Researcher: The site has a tyrosine jutting from a helix, with basic side chains nearby. The target is an HTH merR-type domain-containing protein from a Chromatiales bacterium.

Target: MLIGELCQRTGMTKGAIRYYEAMGLISSTPRTAGSRTYREFGEDVIQRIEIIKNGKKFGFKLSEGREILDALVSNELSIEQRKAILNKRVADIDSQLRALQSARKELINKIESI

Starting 72-residue minibinder: GEEEEDEDDANLTPEQRVESYVVAFIEYNGGFDSDEDFEEMAEIAKRNIGKSKYSPKDYKALAKRIAKRLLQ

A model of the two together, with the target as the first chain:
């Protein structure tokens, strides 16, 4: 598919697609039609973008996903390796939740002391 | 249009290409955490923006200016 269709199907901007390609997160194949060249994206790119979007949802940095994306797509990581990546992020989130819960409790106490 | 080609990308200035990178980075990460983020983006820009007089240092300075403007 061409970049226009890819953007429509994924909701991504052309700039985001180009940046992800520049980072090596997705790839395209050069094609020639007469005197023109263009970039063609495979259907596997949809899956890669979905993994990237889920990484954003869970708070992964874009660079953190770059090194392991191929392994995730190809299932090269063991179950234990995949669990370790996710558990580390869960632990980071749990720490943030505890900090926010403490701040919330302190604020509620201040309000009630008025 | 539906037909997006490398020649269409060649019509963008280096500055426009870097701006699109900065926008995508902010959209995903929420912002830049360190100088190293800008250095990495500058190296990516140097490798991928062909017709350019800009050094990696110039790309870094450009990305910082754009990010500052967009995050105000």
């Amino acid at each position: 598919m061409l970049i226009g269709e890819l953007c429509q199907r994924t909701g991504m901007t052309k700039g985001a697609i180009r940046y992800y390609e520049a980072m090596g997160l997705i790839s395209s194949t050069p094609r020639t039609a007469g005197s023109r060249t263009y970039r063609e994206f495979g259907e596997d790119v949809i899956q890669r973008i979905e993994i990237i979007k889920n990484g954003k949802k869970f708070g992964f940095k874009l660079s953190e996903g770059r090194e392991i994306l191929d392994a995730l797509v190809s299932n090269e990581l063991s179950i234990e390796q995949r669990k370790a990546i996710l558990n580390k992020r869960v632990a980071d989130i749990d720490s943030q939740l505890r900090a926010l819960q403490s701040a919330r409790k302190e604020l509620i106490n201040k309000i009630e002391s008025i | 249009g539906e037909e997006e080609e490398d020649e269409d990308d060649a019509n963008l200035t280096p500055e426009q290409r870097v701006e699109s990178y900065v926008v995508a980075f902010i959209e995903y990460n929420g912002g830049f955490d360190s100088d190293e983020d800008f250095e990495e983006m500058a190296e990516i820009a140097k490798r991928n923006i062909g017709k350019s007089k800009y050094s990696p240092k110039d790309y870094k300075a450009l990305a910082k200016r754009i990010a500052k403007r967009l995050l105000q």

Modeller: That is the target's Tyr19, and the binder's second and third helices gather around it. Every structure and binding verdict here is computed, not measured.

Researcher: Binder Glu5 grazes target Arg18, Arg36, Thr37 and Tyr38, and binder Ser20 grazes target Gly15. What do E5A and S20T do to the strength of the complex?

Modeller: Nothing notable is predicted, so the start remains the running best. Ala5 still brushes Arg18 and Tyr38, and Thr20 rests on Gly15. These contacts seem too marginal to matter much.

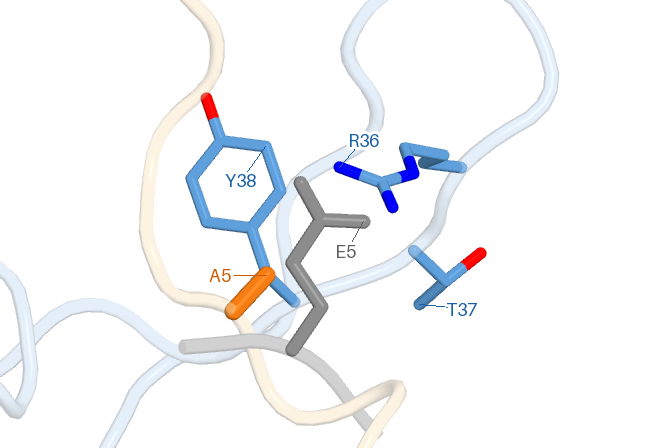
E5A near target Arg36, Thr37 and Tyr38, with the old side chain gray, the new one orange and target residues blue. Only one of the repeated predictions is pictured each time, with dashes for its possible hydrogen bonds; the description keeps to bonds found in a majority of the models.

Researcher: Binder Asp9 forms a salt bridge with target Arg18, and binder Ile44, in the third helix, lies against target Tyr19 and Ala22. Do D9Q and I44M reduce binding?

Modeller: Yes, predicted binding falls, and neither is kept. Gln9 trades the salt bridge for a hydrogen bond, while Met44 also reaches target Met23. The lost charge or methionine's greater flexibility could be responsible.

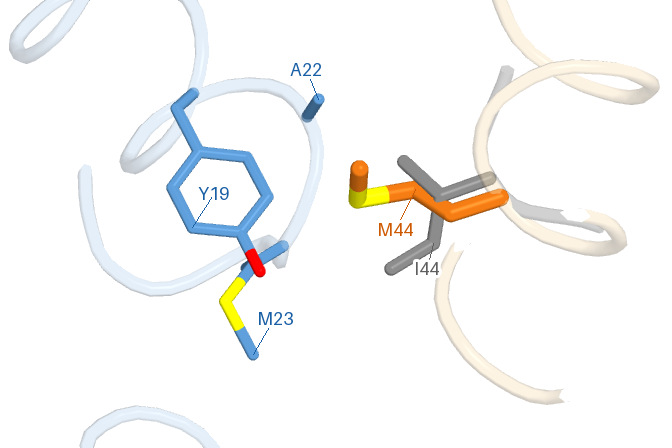
I44M beside target Tyr19, Ala22 and Met23.

Researcher: Binder Asp6, in the first helix, skims target Thr37, Tyr38 and Arg39, and Ser20 skims target Gly15. Can I order D6E with S20Q without worrying about losing binding?

Modeller: Yes, binding is predicted to improve, and this mutant becomes the running best. Glu6 settles against Tyr38 and Gln20 against Gly15. The longer side chains probably close small gaps, though their contributions can't be separated.

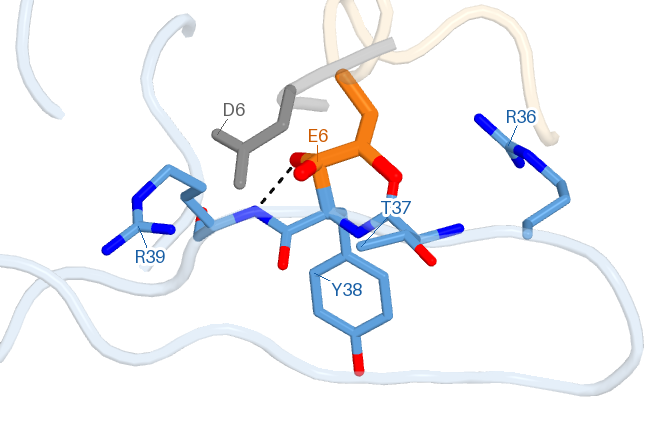
D6E near target Arg36, Thr37, Tyr38 and Arg39, with the old binder overlaid on the new pose.

Researcher: Binder Glu7 now just reaches target Arg36, and binder Tyr21 covers target Tyr19 and Ala22. True or false: the E7Q, Y21M mutant would outperform the running best.

Modeller: False, it is predicted to underperform. Gln7 leans on Arg36, and Met21 keeps Tyr19 but loses Ala22. A broad ring may cover this helix face better, although an acid beside an arginine is also gone.

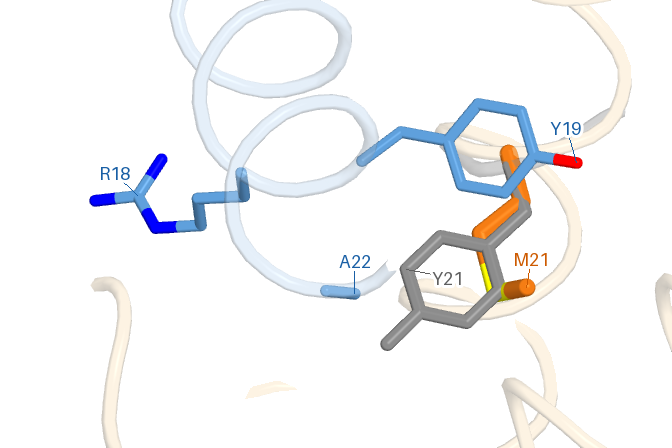
Y21M beside target Arg18, Tyr19 and Ala22.

Researcher: Binder Glu6 rests on target Tyr38. Binder Tyr28 sits among target Ile52, Lys56, Lys61 and Leu62, hydrogen bonding to the backbone of Ile52, Lys56 and Phe60. What do E6Y and Y28Q do to the complex?

Modeller: They weaken it greatly in the prediction. Tyr6 touches target Leu2, Ile3 and Tyr38. Gln28 hydrogen bonds to target Tyr20 but leaves Ile52 and Lys61, and binder Asn29 and Asp33 lose their nearby polar links. Glutamine probably fills this pocket poorly.

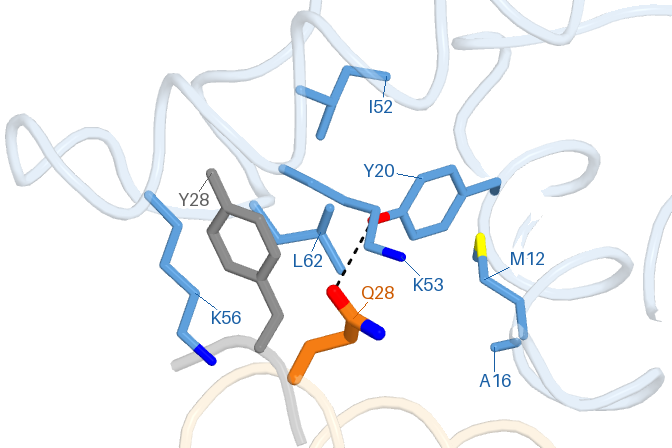
Y28Q among target Tyr20, Ile52, Lys56 and Leu62.

Researcher: At those same positions, facing target Tyr38 and the pocket, do E6W and Y28S reduce binding?

Modeller: Yes, sharply, by the prediction. Trp6 lies on target Arg36, while Ser28 retains only contact with target Leu62 and a bond from its own backbone to Lys56. An emptied pocket is the likely cost, but both mutants also put an aromatic at binder position 6.

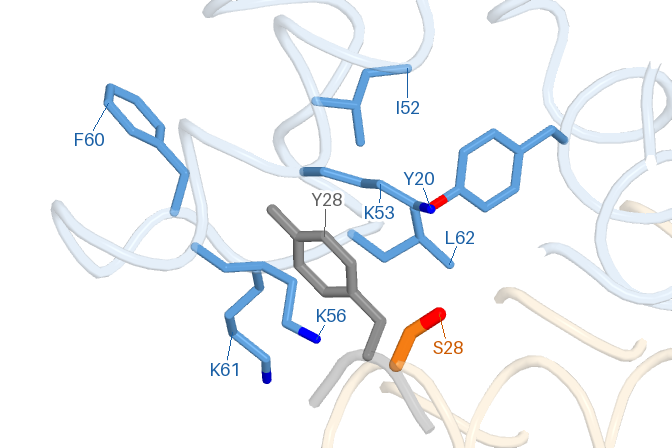
Y28S among target Ile52, Lys56, Phe60, Lys61 and Leu62.

Researcher: Binder Glu2, in the N-terminal tail, has no lasting contact, while Tyr28 both fills the pocket and hydrogen bonds there. Can I order E2L with Y28F without losing binding?

Modeller: Yes, predicted binding holds steady, and the running best stands. Phe28 loses the hydrogen bonds but keeps the packing, and the new leucine meets target Leu2 and Tyr38. The ring seems more important than its hydroxyl, unless the leucine masks a loss.

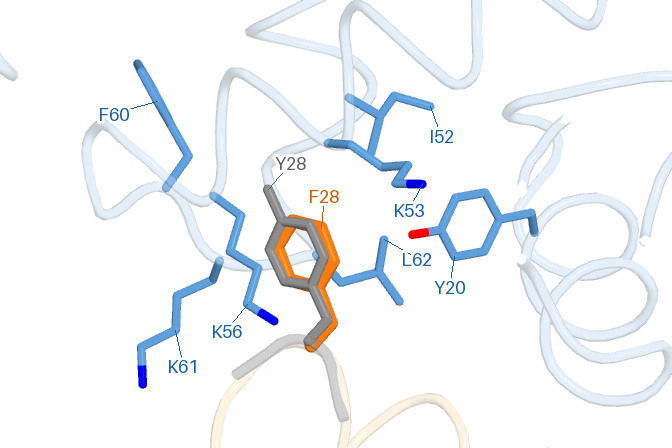
Y28F among target Ile52, Lys56, Phe60, Lys61 and Leu62.

Researcher: Binder Glu4 has no regular partner, and Glu6 rests on target Tyr38. True or false: the E4D, E6D mutant would outperform the running best.

Modeller: False, they are predicted to tie, so nothing changes. Asp4 stays free, and Asp6 only brushes target Arg18. Undoing D6E at no evident cost hints that Gln20 contributed to the earlier gain, though E4D clouds the comparison.

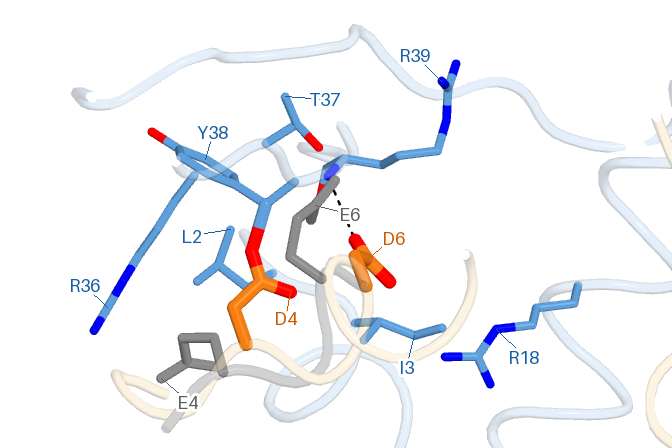
E6D and E4D near target Arg18, Arg36, Thr37 and Tyr38.

Researcher: Binder Ala24, in the second helix, nestles against target Ala16 and Tyr19, and binder Glu40 grazes target Ser63. What do A24L and E40R do to the complex?

Modeller: They are predicted to weaken it severely. Leu24 also reaches target Tyr20 and Leu62, and Arg40 bonds to the Ser63 backbone. However, binder Tyr21 loses target Ala22, and binder Phe25 loses Tyr19. Leucine may wedge the helices apart, so that its new contacts cost existing ones.

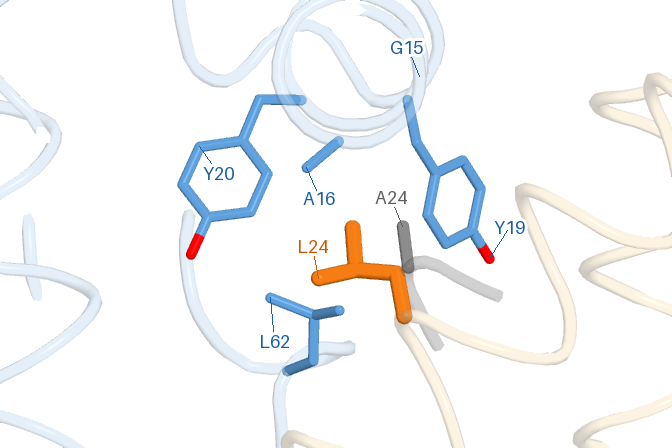
A24L among target Ala16, Tyr19, Tyr20 and Leu62.

Researcher: With binder Ala24 against target Ala16 and Tyr19, and Tyr28 in its pocket, do A24N and Y28P reduce binding?

Modeller: Yes, predicted binding drops steeply, and no reliable arrangement emerges from which to read contacts. Proline removes the ring and tends to break helices, while asparagine brings a polar group into a tight spot. Either could suffice.

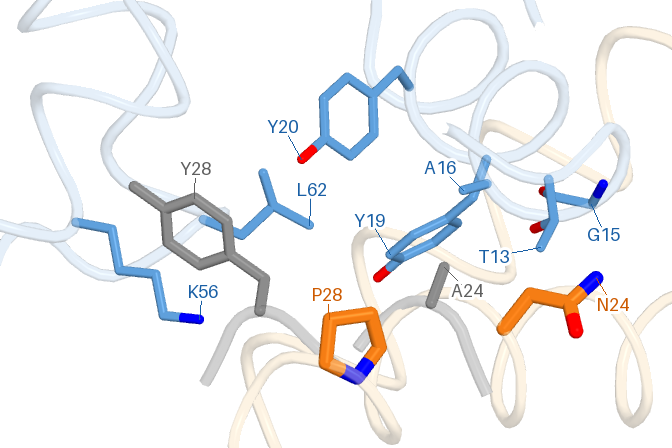
Y28P and A24N near target Ala16, Tyr19, Lys56 and Leu62, with the mutant overlaid on the earlier pose.

Researcher: Binder Asn48 touches target Ala22 and hydrogen bonds to its backbone. Can I safely order N48V together with A24Q, at the position facing target Ala16 and Tyr19?

Modeller: No, binding is expected to fall a long way, and the binder's placement is uncertain. Valine's side chain cannot make that hydrogen bond, and glutamine probably crowds position 24. Every larger residue there has fared badly, though always with a second mutation.

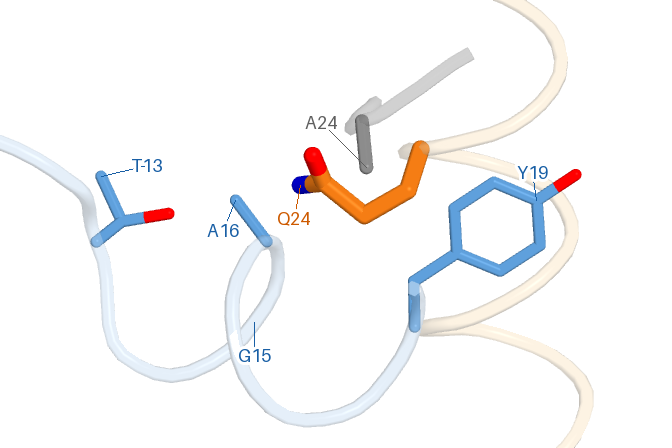
A24Q beside target Gly15, Ala16 and Tyr19.

Researcher: Binder Tyr21 covers target Tyr19 and Ala22, and Asn48 bonds to that alanine's backbone. True or false: the Y21A, N48I mutant would outperform the running best.

Modeller: False, it is predicted to do far worse, with no trustworthy binding mode. Losing both the ring and the amide plausibly strips away two supports around Ala22.

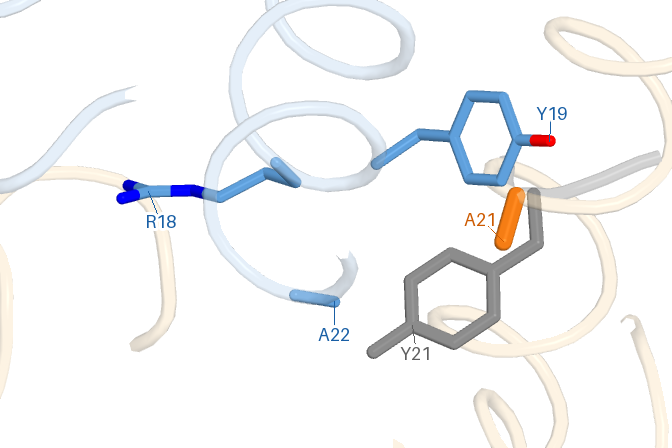
Y21A beside target Arg18, Tyr19 and Ala22.

Researcher: Binder Glu6 contacts target Tyr38, and binder Asn29 hydrogen bonds to the backbone of target Leu62. What do E6D and N29Y do to the complex?

Modeller: They weaken it in the prediction. Asp6 touches target Leu2 and Tyr38 and bonds to the Gly4 backbone. Tyr29 keeps the Leu62 bond and adds packing, but binder Tyr28 loses target Ile52, and binder Asp33 loses its salt bridge to target Lys61. Since E6D was tolerated earlier, crowding by Tyr29 is the likelier cause.

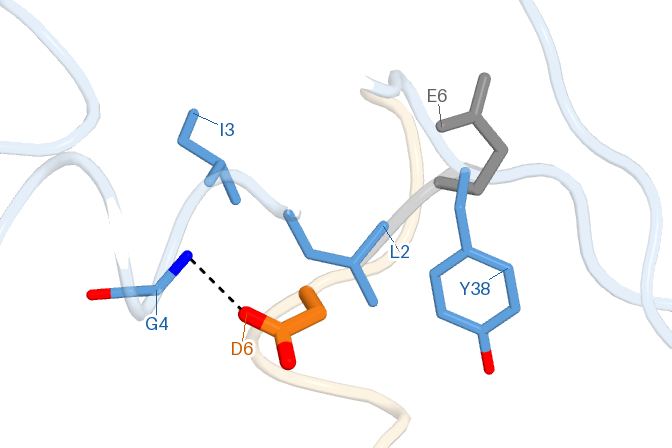
E6D near target Leu2, Ile3, Gly4 and Tyr38, with the old binder overlaid on the new pose.

Researcher: Binder Phe25 lies on target Tyr19, and Ile44 on target Tyr19, Ala22 and Met23. Do F25W and I44W reduce binding?

Modeller: Yes, the predicted loss is large, and no dependable pose is found. Two tryptophans probably overfill the space around Tyr19.

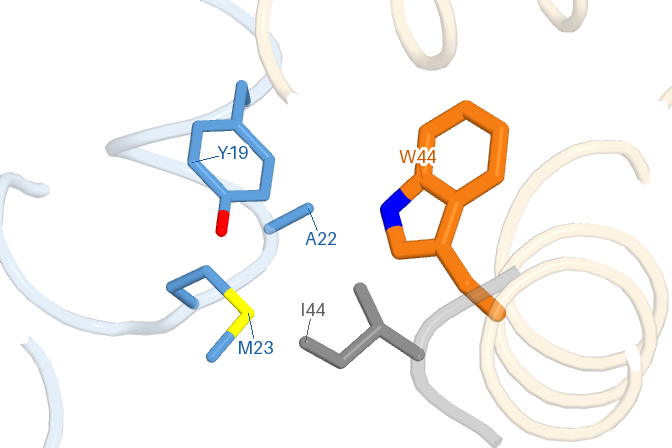
I44W beside target Tyr19, Ala22 and Met23.

Researcher: Binder Glu2 has no settled contact, and Asp9 lies against target Arg18 in a salt bridge. Can I order E2G with D9Y without losing binding?

Modeller: Yes, binding is expected to improve, making this the running best. The Gly2 backbone bonds to target Lys14, and Tyr9 lies against Arg18. Binder Glu4 now pairs with Arg18 and binder Glu5 with target Arg36, while Tyr28 gives up its bond to target Phe60. Glycine may help the tail settle, and aromatic rings suit arginine's flat face, but neither mutation is isolated.

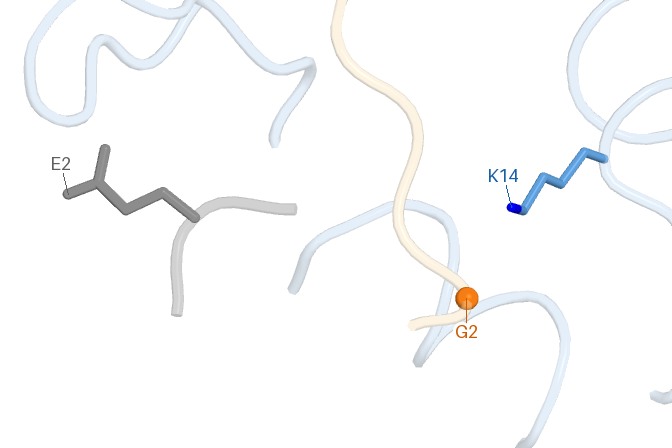
E2G near target Lys14, with the old binder overlaid on the new pose.

Researcher: Binder Glu3 now touches target Leu2 and Tyr38 and bonds to the backbone of Ile3 and Gly4. Binder Asn29 touches target Lys61 and bonds to Leu62. True or false: the E3G, N29E mutant would outperform the running best.

Modeller: False, it is predicted to underperform. Glu29 keeps asparagine's contacts, but Gly3 merely skims target Arg36. The binder shifts, and its Glu4 and Glu5 salt bridges vanish, suggesting that Glu3 anchors the tail.

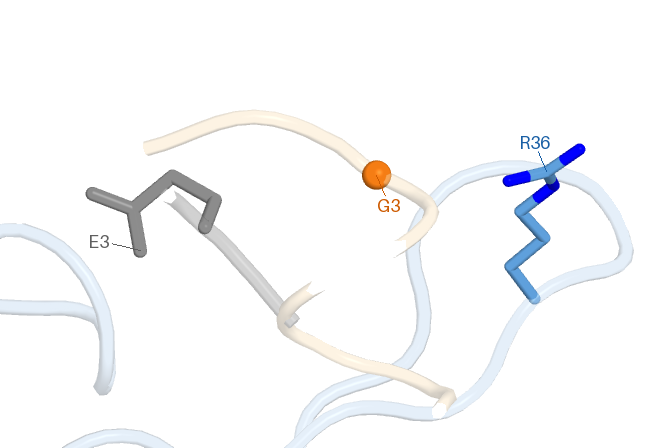
E3G near target Arg36, with the old binder overlaid on the new pose.

Researcher: Binder Glu4 pairs with target Arg18, and Asp33, in a binder loop, with target Lys61. What do E4D and D33E do to the complex?

Modeller: They lower its predicted strength. Glu33 keeps its salt bridge, but Asp4 switches to target Arg36, and binder Glu5 moves from Arg36 and Tyr38 toward target Ile3 and Lys14. E4D was tolerated when this residue was free, so length may matter once it is engaged.

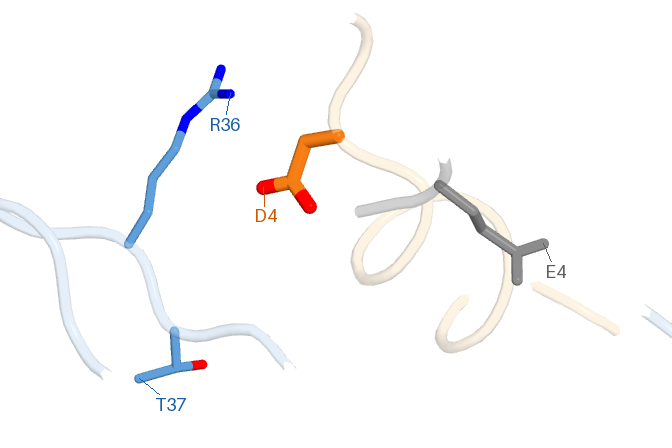
E4D near target Arg36 and Thr37, with the old binder overlaid on the new pose.

Researcher: Binder Tyr28 fills its pocket and bonds to the backbone of target Ile52 and Lys56, while binder Arg47 brushes target Ala22. Do Y28F and R47F reduce binding?

Modeller: Yes, predicted binding declines. Phe28 keeps the packing without the hydrogen bonds, Phe47 finds no lasting partner, and the binder's Glu4 and Glu5 salt bridges disappear. Y28F was tolerated alongside E2L, so the hydroxyl alone can't be blamed, and the local contacts don't explain the change in the tail.

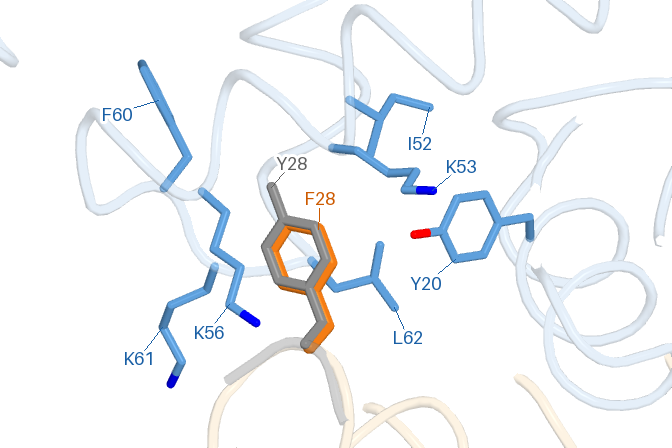
Y28F among target Ile52, Lys56, Phe60, Lys61 and Leu62.

Researcher: Which design is best overall?

Modeller: The one carrying E2G, D6E, D9Y and S20Q. It is predicted to bind far better than the start, with a confidently modelled interface.

Final sequence: GGEEEEEDYANLTPEQRVEQYVVAFIEYNGGFDSDEDFEEMAEIAKRNIGKSKYSPKDYKALAKRIAKRLLQ

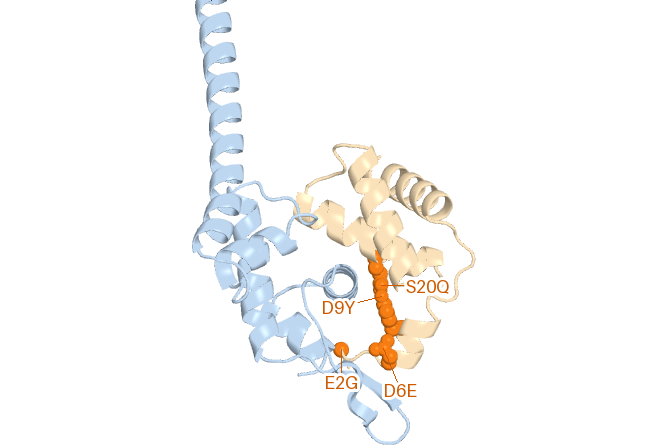
The final complex, with the target pale blue, the binder pale orange and side chains that differ from the start as orange spheres.

Researcher: What does this target want from a binder?

Modeller: The predictions favor a snug, largely nonpolar cradle for target Tyr19 and Ala22, made of binder Tyr21, Phe25, Met41 and Ile44, with a small Ala24 and a hydrogen-bonding Asn48. They favor an aromatic ring at binder position 28, in the pocket by target Ile52, Lys56 and Leu62, supported by Asn29 and by Asp33 pairing with target Lys61.

They also favor an acidic N-terminal segment, with binder Glu3 bonding to target backbone and Glu4, Glu5 and Glu6 meeting target Arg18 and Arg36. Binder Gly2 reaches target Lys14, Tyr9 lies on Arg18, and Gln20 covers target Gly15.

They disfavor enlarging binder Ala24, adding bulk at 25, 29 or 44, removing the rings at 21 or 28, making 48 nonpolar, and shortening the engaged glutamates at 3 and 4. Because every mutant pairs two mutations, each of these preferences is an inference.